Researcher: The target is the transcriptional repressor NrdR from the FCB group.

Target sequence: MKCPQCDQPDTRVIDSRPLTKEIGIRRRRECSACGYRFTTYEYIALSPVLVIKSNGTREEFNREKLMHSIQLSCTKRPVSLKTIQNITLEIEQKIEQLGLSEVKSSFIGEEVIHRLRQIDKVAYIRFASVYHEFKDVTEFKEEIKVLEENA

Starting minibinder: MSEAEREFERAAEAYLRDLRRAGRRARARGLSAYEFLVSPEARRIIARYFGAELGDAWDDFVEELREEFQ

Predicted structure:
Amino acid sequence: MKCPQCDQPDTRVIDSRPLTKEIGIRRRRECSACGYRFTTYEYIALSPVLVIKSNGTREEFNREKLMHSIQLSCTKRPVSLKTIQNITLEIEQKIEQLGLSEVKSSFIGEEVIHRLRQIDKVAYIRFASVYHEFKDVTEFKEEIKVLEENA
Amino acid sequence: MSEAEREFERAAEAYLRDLRRAGRRARARGLSAYEFLVSPEARRIIARYFGAELGDAWDDFVEELREEFQ
């Protein structure tokens, strides 16, 4: 790892400690060239999760896109940005806990609905109105696809 | 839970039921979810239960979620 002070590649780990509340390692490092000491954090690199859209296409899960959808539902509502960020992180963590390479967009939608129902009733209704309509179309398309495959 | 909260919950449940029922009928006629949600019929149901409160930026909100779930 390059030293952030002098750019020399010869830095070494002088201390390592597991993080207490997260999966990761905190490391203290020292540059052999200039003696500069710095701290790095190492986390497990997660494979991308693909979201299966209602039209059958796949898109990489995007935390910012999910957060933006939640923010839009909360327009003019007394819901803090911190609350919206927490909901987004909780859903992301639940997706990671599944351990799957792909997840249906309907799974994400149900997770958002569950949390918004507890946070703000208007935001919940805005999201649920749209989500149920698109979910119903998805279920209809899937039923037709099964019939065509069995025909 | 206050009386106002109970009244809101009842209205929300009736609204979502009515909207989903109308949406199913619209799909039987060949409308997409987007076409239904921005239709006069959907807007009348929204207005019946909530007036203009849900109408602010509704078309933009529907379009944004269309990309998320379509």

Modeller: All structures and outcomes here are computed predictions, judged at the binding interface rather than measured.

Researcher: What's the effect of the binder substitution Leu16Lys on binding?

Modeller: Negative, and strongly so in the prediction. Leu16, in the binder's first helix, rests against the target's Tyr124 and Ala128. With lysine, the binder cannot be placed reliably, probably because a charge suits that nonpolar patch poorly. Leucine stays.

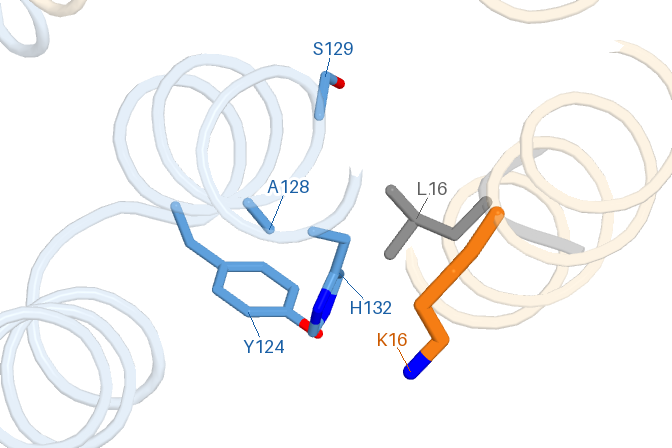
Leu16Lys overlaid on the earlier pose, with the old side chain gray, the new one orange, and target Tyr124, Ala128, Ser129 and His132 blue. In every panel, a dashed line is a polar contact in that particular model; the description keeps to bonds found in a majority of the models.

Researcher: Does the Leu19Tyr mutant weaken or strengthen the association with the target?

Modeller: It is predicted to weaken it. Leu19, one turn along the same helix, sits against the target's Ser129, and tyrosine leaves the binding arrangement uncertain. The ring may be too bulky for that space, so leucine is kept.

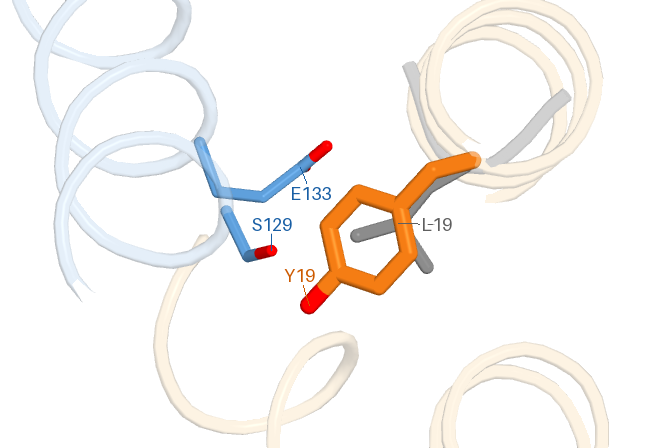
Leu19Tyr overlaid on the earlier pose, beside target Ser129 and Glu133.

Researcher: Suppose Glu68Met were introduced. What would happen to binding?

Modeller: It is expected to improve. In helix 4, Glu68 makes a backbone hydrogen bond with the target's Lys53 and touches its Lys65. Methionine instead meets target Leu66, a nonpolar pairing that may explain the gain, while binder Arg27 picks up target Phe140. This becomes the best design so far, the basis for further comparison.

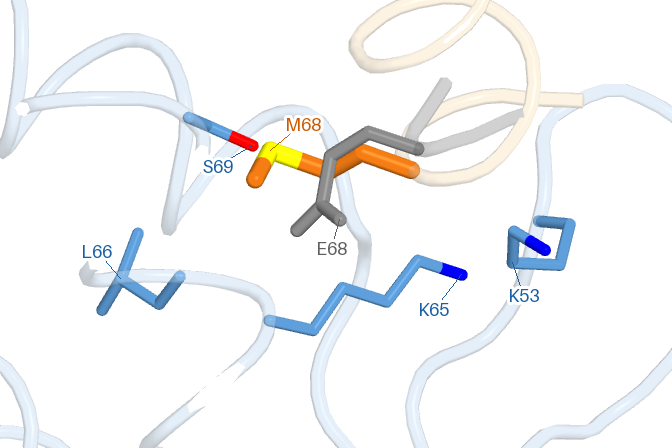
Glu68Met with target Lys53, Lys65, Leu66 and Ser69.

Researcher: How does Glu53Asp affect binding?

Modeller: Neutral, as modelled. Glu53 in helix 4 only grazes the target's Val122 and Arg126, and the shorter aspartate has no lasting partner. Binder Leu65 also loses target Ser69. Those contacts seem to contribute little, and the substitution is not kept.

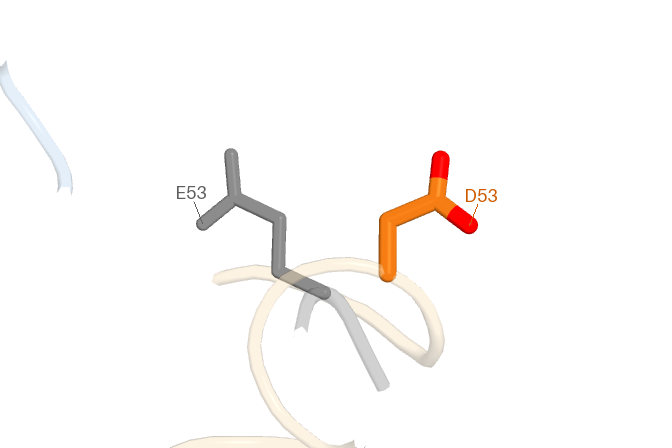
Glu53Asp, with the old binder overlaid on the new pose and no target residue near enough to draw.

Researcher: Does Leu54Ala weaken or strengthen the association?

Modeller: Neither, by the prediction. Trimming this helix 4 leucine removes its contact with the target's Arg126, and binder Leu65 again leaves target Ser69. The larger side chain appears dispensable in this design, but alanine brings no advantage, so Leu54 remains.

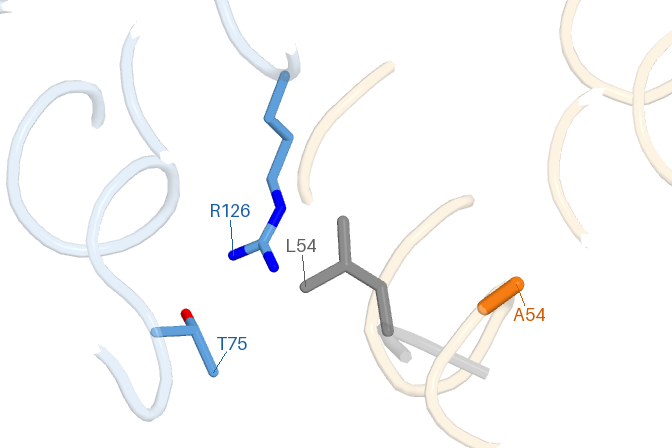
Leu54Ala with target Thr75 and Arg126.

Researcher: Suppose the binder carried Ala47Val. What would happen?

Modeller: Predicted binding improves. Neither residue at this helix 3 position holds a contact with the target. Elsewhere, binder Arg27 loses target Asp136, binder Leu65 loses target Ser69, and binder Glu64 loses a hydrogen bond to target His68. The contacts don't explain the gain. Val47 joins Met68 in the best design so far.

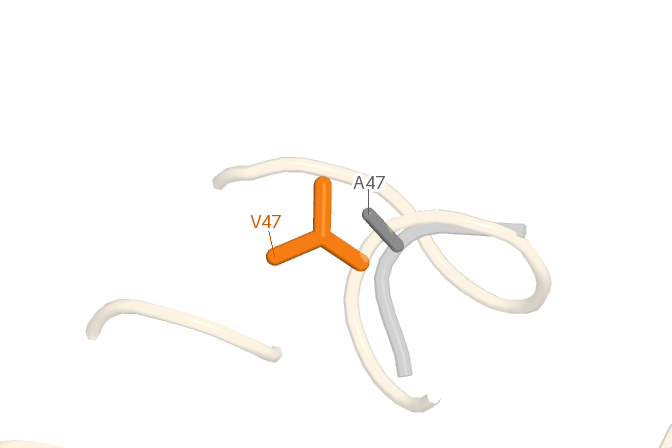
Ala47Val, with the old binder overlaid on the new pose and no target residue near enough to draw.

Researcher: What's the effect of Arg27Met on binding?

Modeller: Negative, by a large predicted margin. Arg27 in helix 1 forms a salt bridge with the target's Glu133, whereas uncharged methionine lies against target Val137. Binder Met68 gains target Lys65, but the new packing apparently cannot replace the charge pair. Arginine stays.

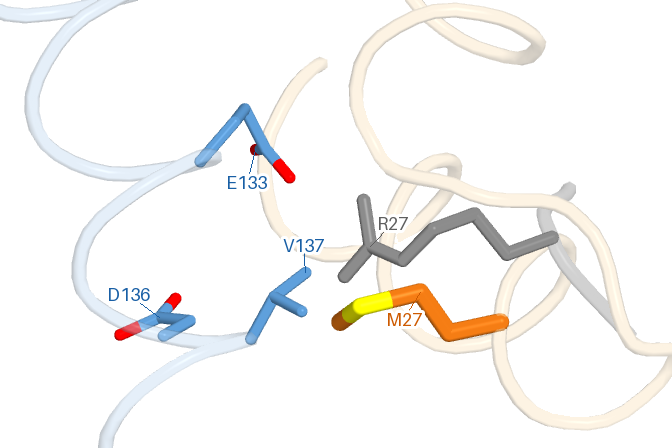
Arg27Met with target Glu133, Asp136 and Val137.

Researcher: Does the Ala42Val mutant weaken or strengthen the association?

Modeller: It strengthens it in the model. This helix 3 position has no persistent target contact with either side chain, though binder Met68 now reaches target Leu72. The benefit is presumably indirect, perhaps through how the binder's helices settle together. Val42 is carried forward with Val47 and Met68.

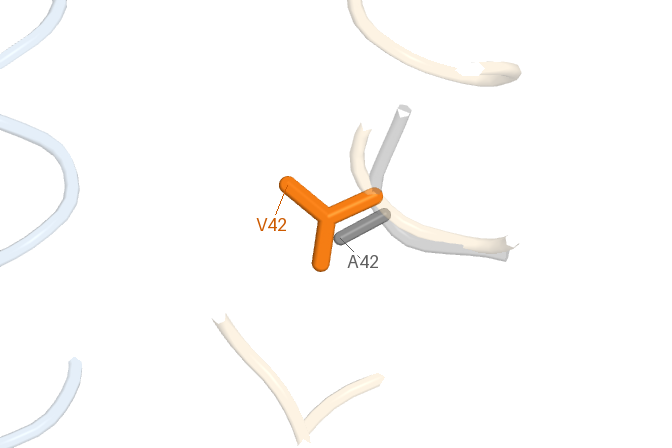
Ala42Val, with no target residue near enough to draw.

Researcher: Suppose Ala52Pro were introduced. What would happen to binding?

Modeller: It is expected to weaken sharply. Neither residue engages the target steadily, yet the binder shifts, separating its Ala33 from target Glu133 and its Met68 from target Leu72. Proline restricts the backbone and may alter how helix 4 lies. Alanine is retained.

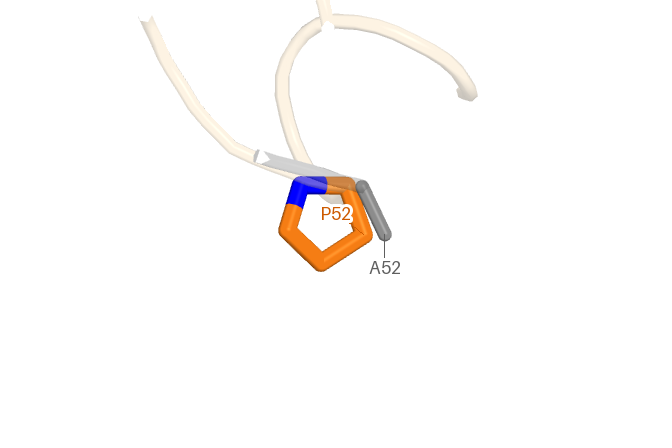
Ala52Pro, with the old binder overlaid on the new pose and no target residue near enough to draw.

Researcher: What's the effect of Phe69Met?

Modeller: Neutral, in the prediction. In the best design so far, Phe69 at the end of helix 4 lies against the target's Ile144 and Leu147. Methionine keeps the first and trades the second for target Lys145. Binder Tyr34 gains target Ile144, and binder Met68 gains target Lys141. Either hydrophobic side chain seems to serve, and phenylalanine stays.

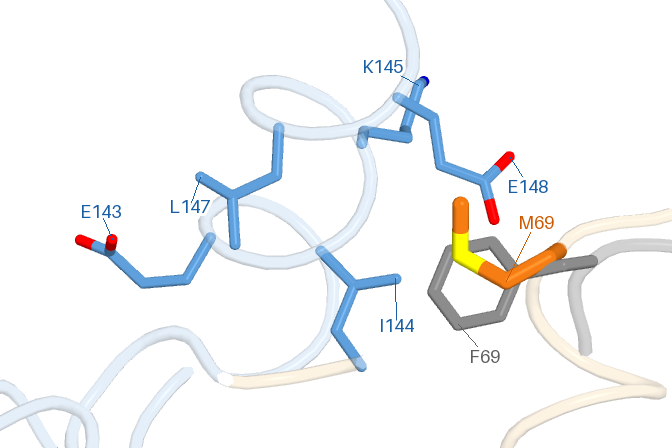
Phe69Met with target Glu143, Ile144, Lys145, Leu147 and Glu148.

Researcher: Does Glu64Pro weaken or strengthen the association?

Modeller: It weakens the modelled association. Glu64 leans on the target's Leu72 and Thr75. With proline, the binder sits differently, and this residue merely brushes target Lys65, His68 and Leu72. Proline lacks the amide hydrogen that helical bonding needs, so it probably distorts helix 4. It is not adopted.

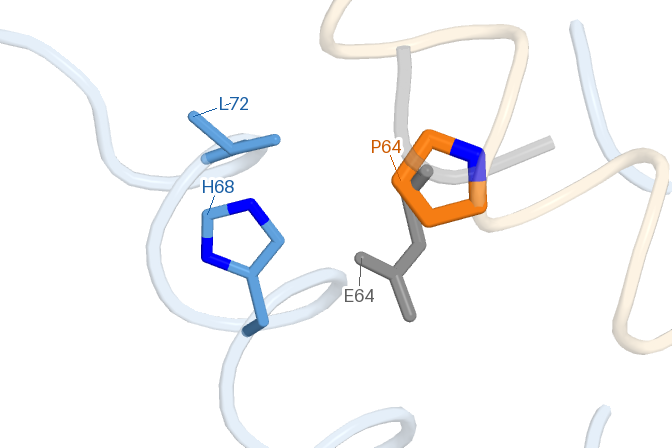
Glu64Pro near target His68 and Leu72, with the old binder overlaid on the new pose.

Researcher: What would happen to binding with Asp60Trp?

Modeller: It is predicted to become much weaker. Asp60 in helix 4 forms a salt bridge with the target's Lys76, while tryptophan only skims target Leu72. The pose moves: binder Phe8 and Ala12 lose target Tyr124, and binder Leu16 loses target His132. Binder Phe8, Leu54 and Trp58 gain target Val122, Arg126 and Val130, respectively, apparently without making up for the lost charge pair and packing. Aspartate stays.

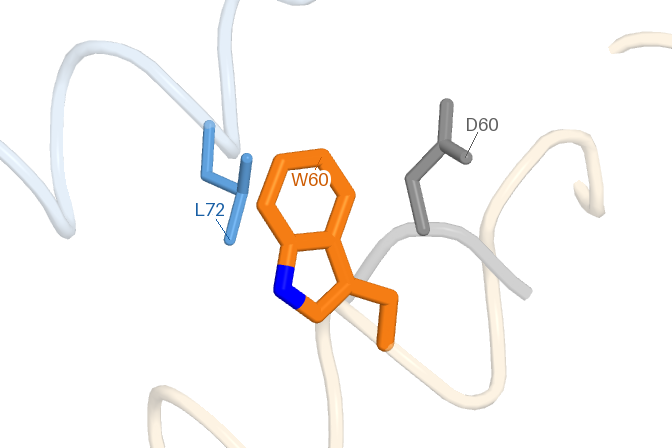
Asp60Trp near target Leu72, with the old binder overlaid on the new pose.

Researcher: What's the effect of Tyr15Ile?

Modeller: Negative, with a large computed loss. Tyr15 in helix 1 covers the target's Ile125 and hydrogen-bonds to its Ser129. Isoleucine yields no dependable placement of the binder. It lacks both the ring and the hydroxyl, so either loss could be responsible. Tyrosine is kept.

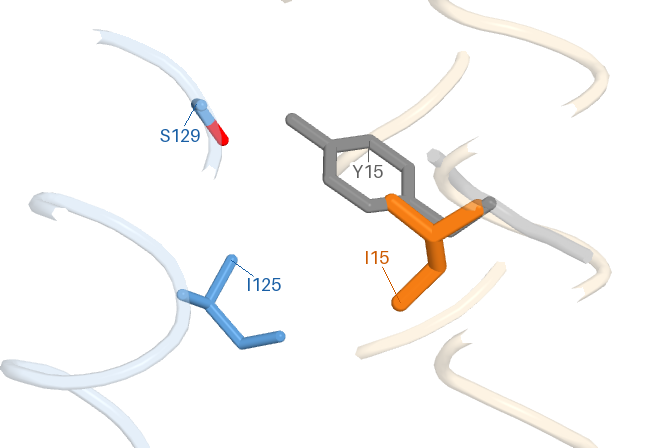
Tyr15Ile overlaid on the earlier pose, beside target Ile125 and Ser129.

Researcher: Does the Gly23Tyr mutant weaken or strengthen the association?

Modeller: Neither, as predicted. Gly23 in helix 1 hardly reaches the target's Glu133. Tyrosine settles against that glutamate, but binder Ala33, Phe36 and Leu37 lose it. Binder Tyr34 and Phe69 gain target Ile144 and Lys141, respectively. The gains and losses may cancel, and glycine remains.

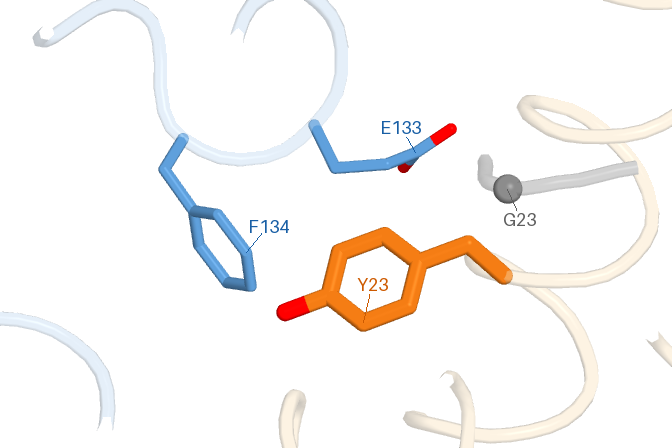
Gly23Tyr with target Glu133 and Phe134.

Researcher: Suppose Phe8Met were introduced. What would happen?

Modeller: Binding is expected to weaken greatly. Both side chains at this helix 1 position touch the target's Lys121, Tyr124 and Ile125, so the contacts alone don't explain it. A rigid, flat ring may fit that surface better than a flexible chain. Phe8 stays.

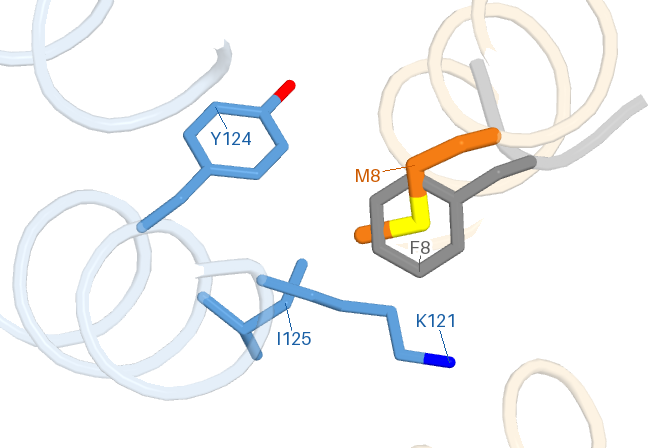
Phe8Met with target Lys121, Tyr124 and Ile125.

Researcher: What's the effect of Leu37His on binding?

Modeller: Negative, in the model. Leu37 in helix 2 nestles among the target's Ser129, Val130, Glu133 and Phe134. Histidine retains only Val130, and the binder takes a different pose. Its polar ring probably fits this partly hydrophobic site less well, so leucine is kept.

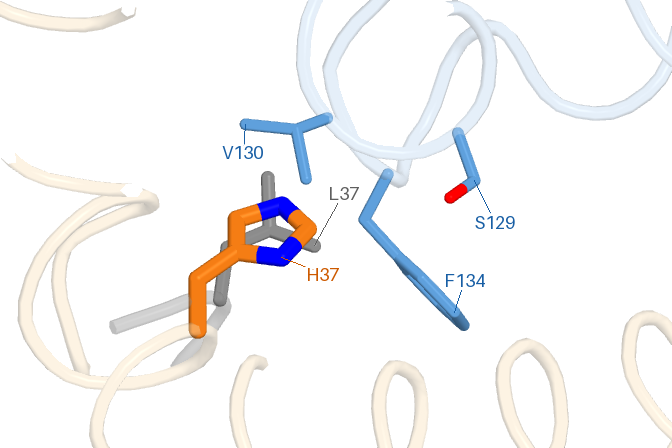
Leu37His near target Ser129, Val130 and Phe134, with the old binder overlaid on the new pose.

Researcher: Which design is best overall?

Modeller: The one combining Ala42Val, Ala47Val and Glu68Met. Its predicted binding is far better than the starting design's, and its interface is modelled with confidence.

Final sequence: MSEAEREFERAAEAYLRDLRRAGRRARARGLSAYEFLVSPEVRRIIVRYFGAELGDAWDDFVEELREMFQ

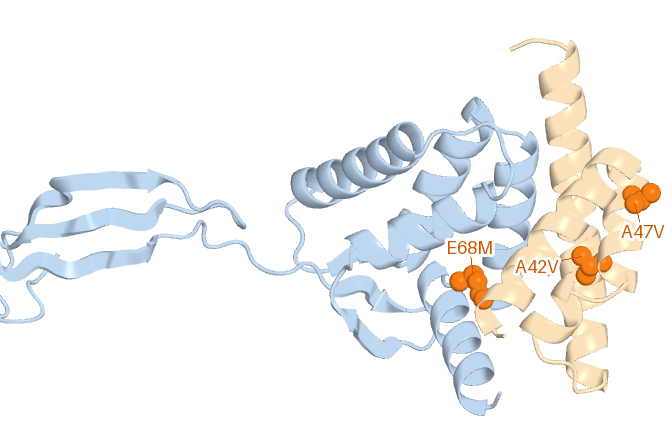
The final complex, with the target pale blue, the binder pale orange, and the side chains from Ala42Val, Ala47Val and Glu68Met as orange spheres.

Researcher: What does this target want from a binder?

Modeller: The predictions favor well-fitted aromatic and aliphatic side chains along the target's helical surface from Lys121 to Phe134. On the binder, that means a ring at Phe8, a hydrogen-bonding ring at Tyr15, and leucines at 16, 19 and 37. They also favor complementary charges, with binder Arg27 facing target Glu133 and binder Asp60 facing target Lys76.

Methionine is preferred to glutamate at binder position 68, which ends up against target Leu72, and valine to alanine at 42 and 47, outside the direct interface. Binder positions 23, 53, 54 and 69 tolerate the substitutions tried, without benefit.

The predictions argue against putting charged or polar residues in place of leucines 16, 19 and 37, removing the rings at 8 and 15, trading either of those salt bridges for a hydrophobic side chain, and placing proline at 52 or 64 in helix 4.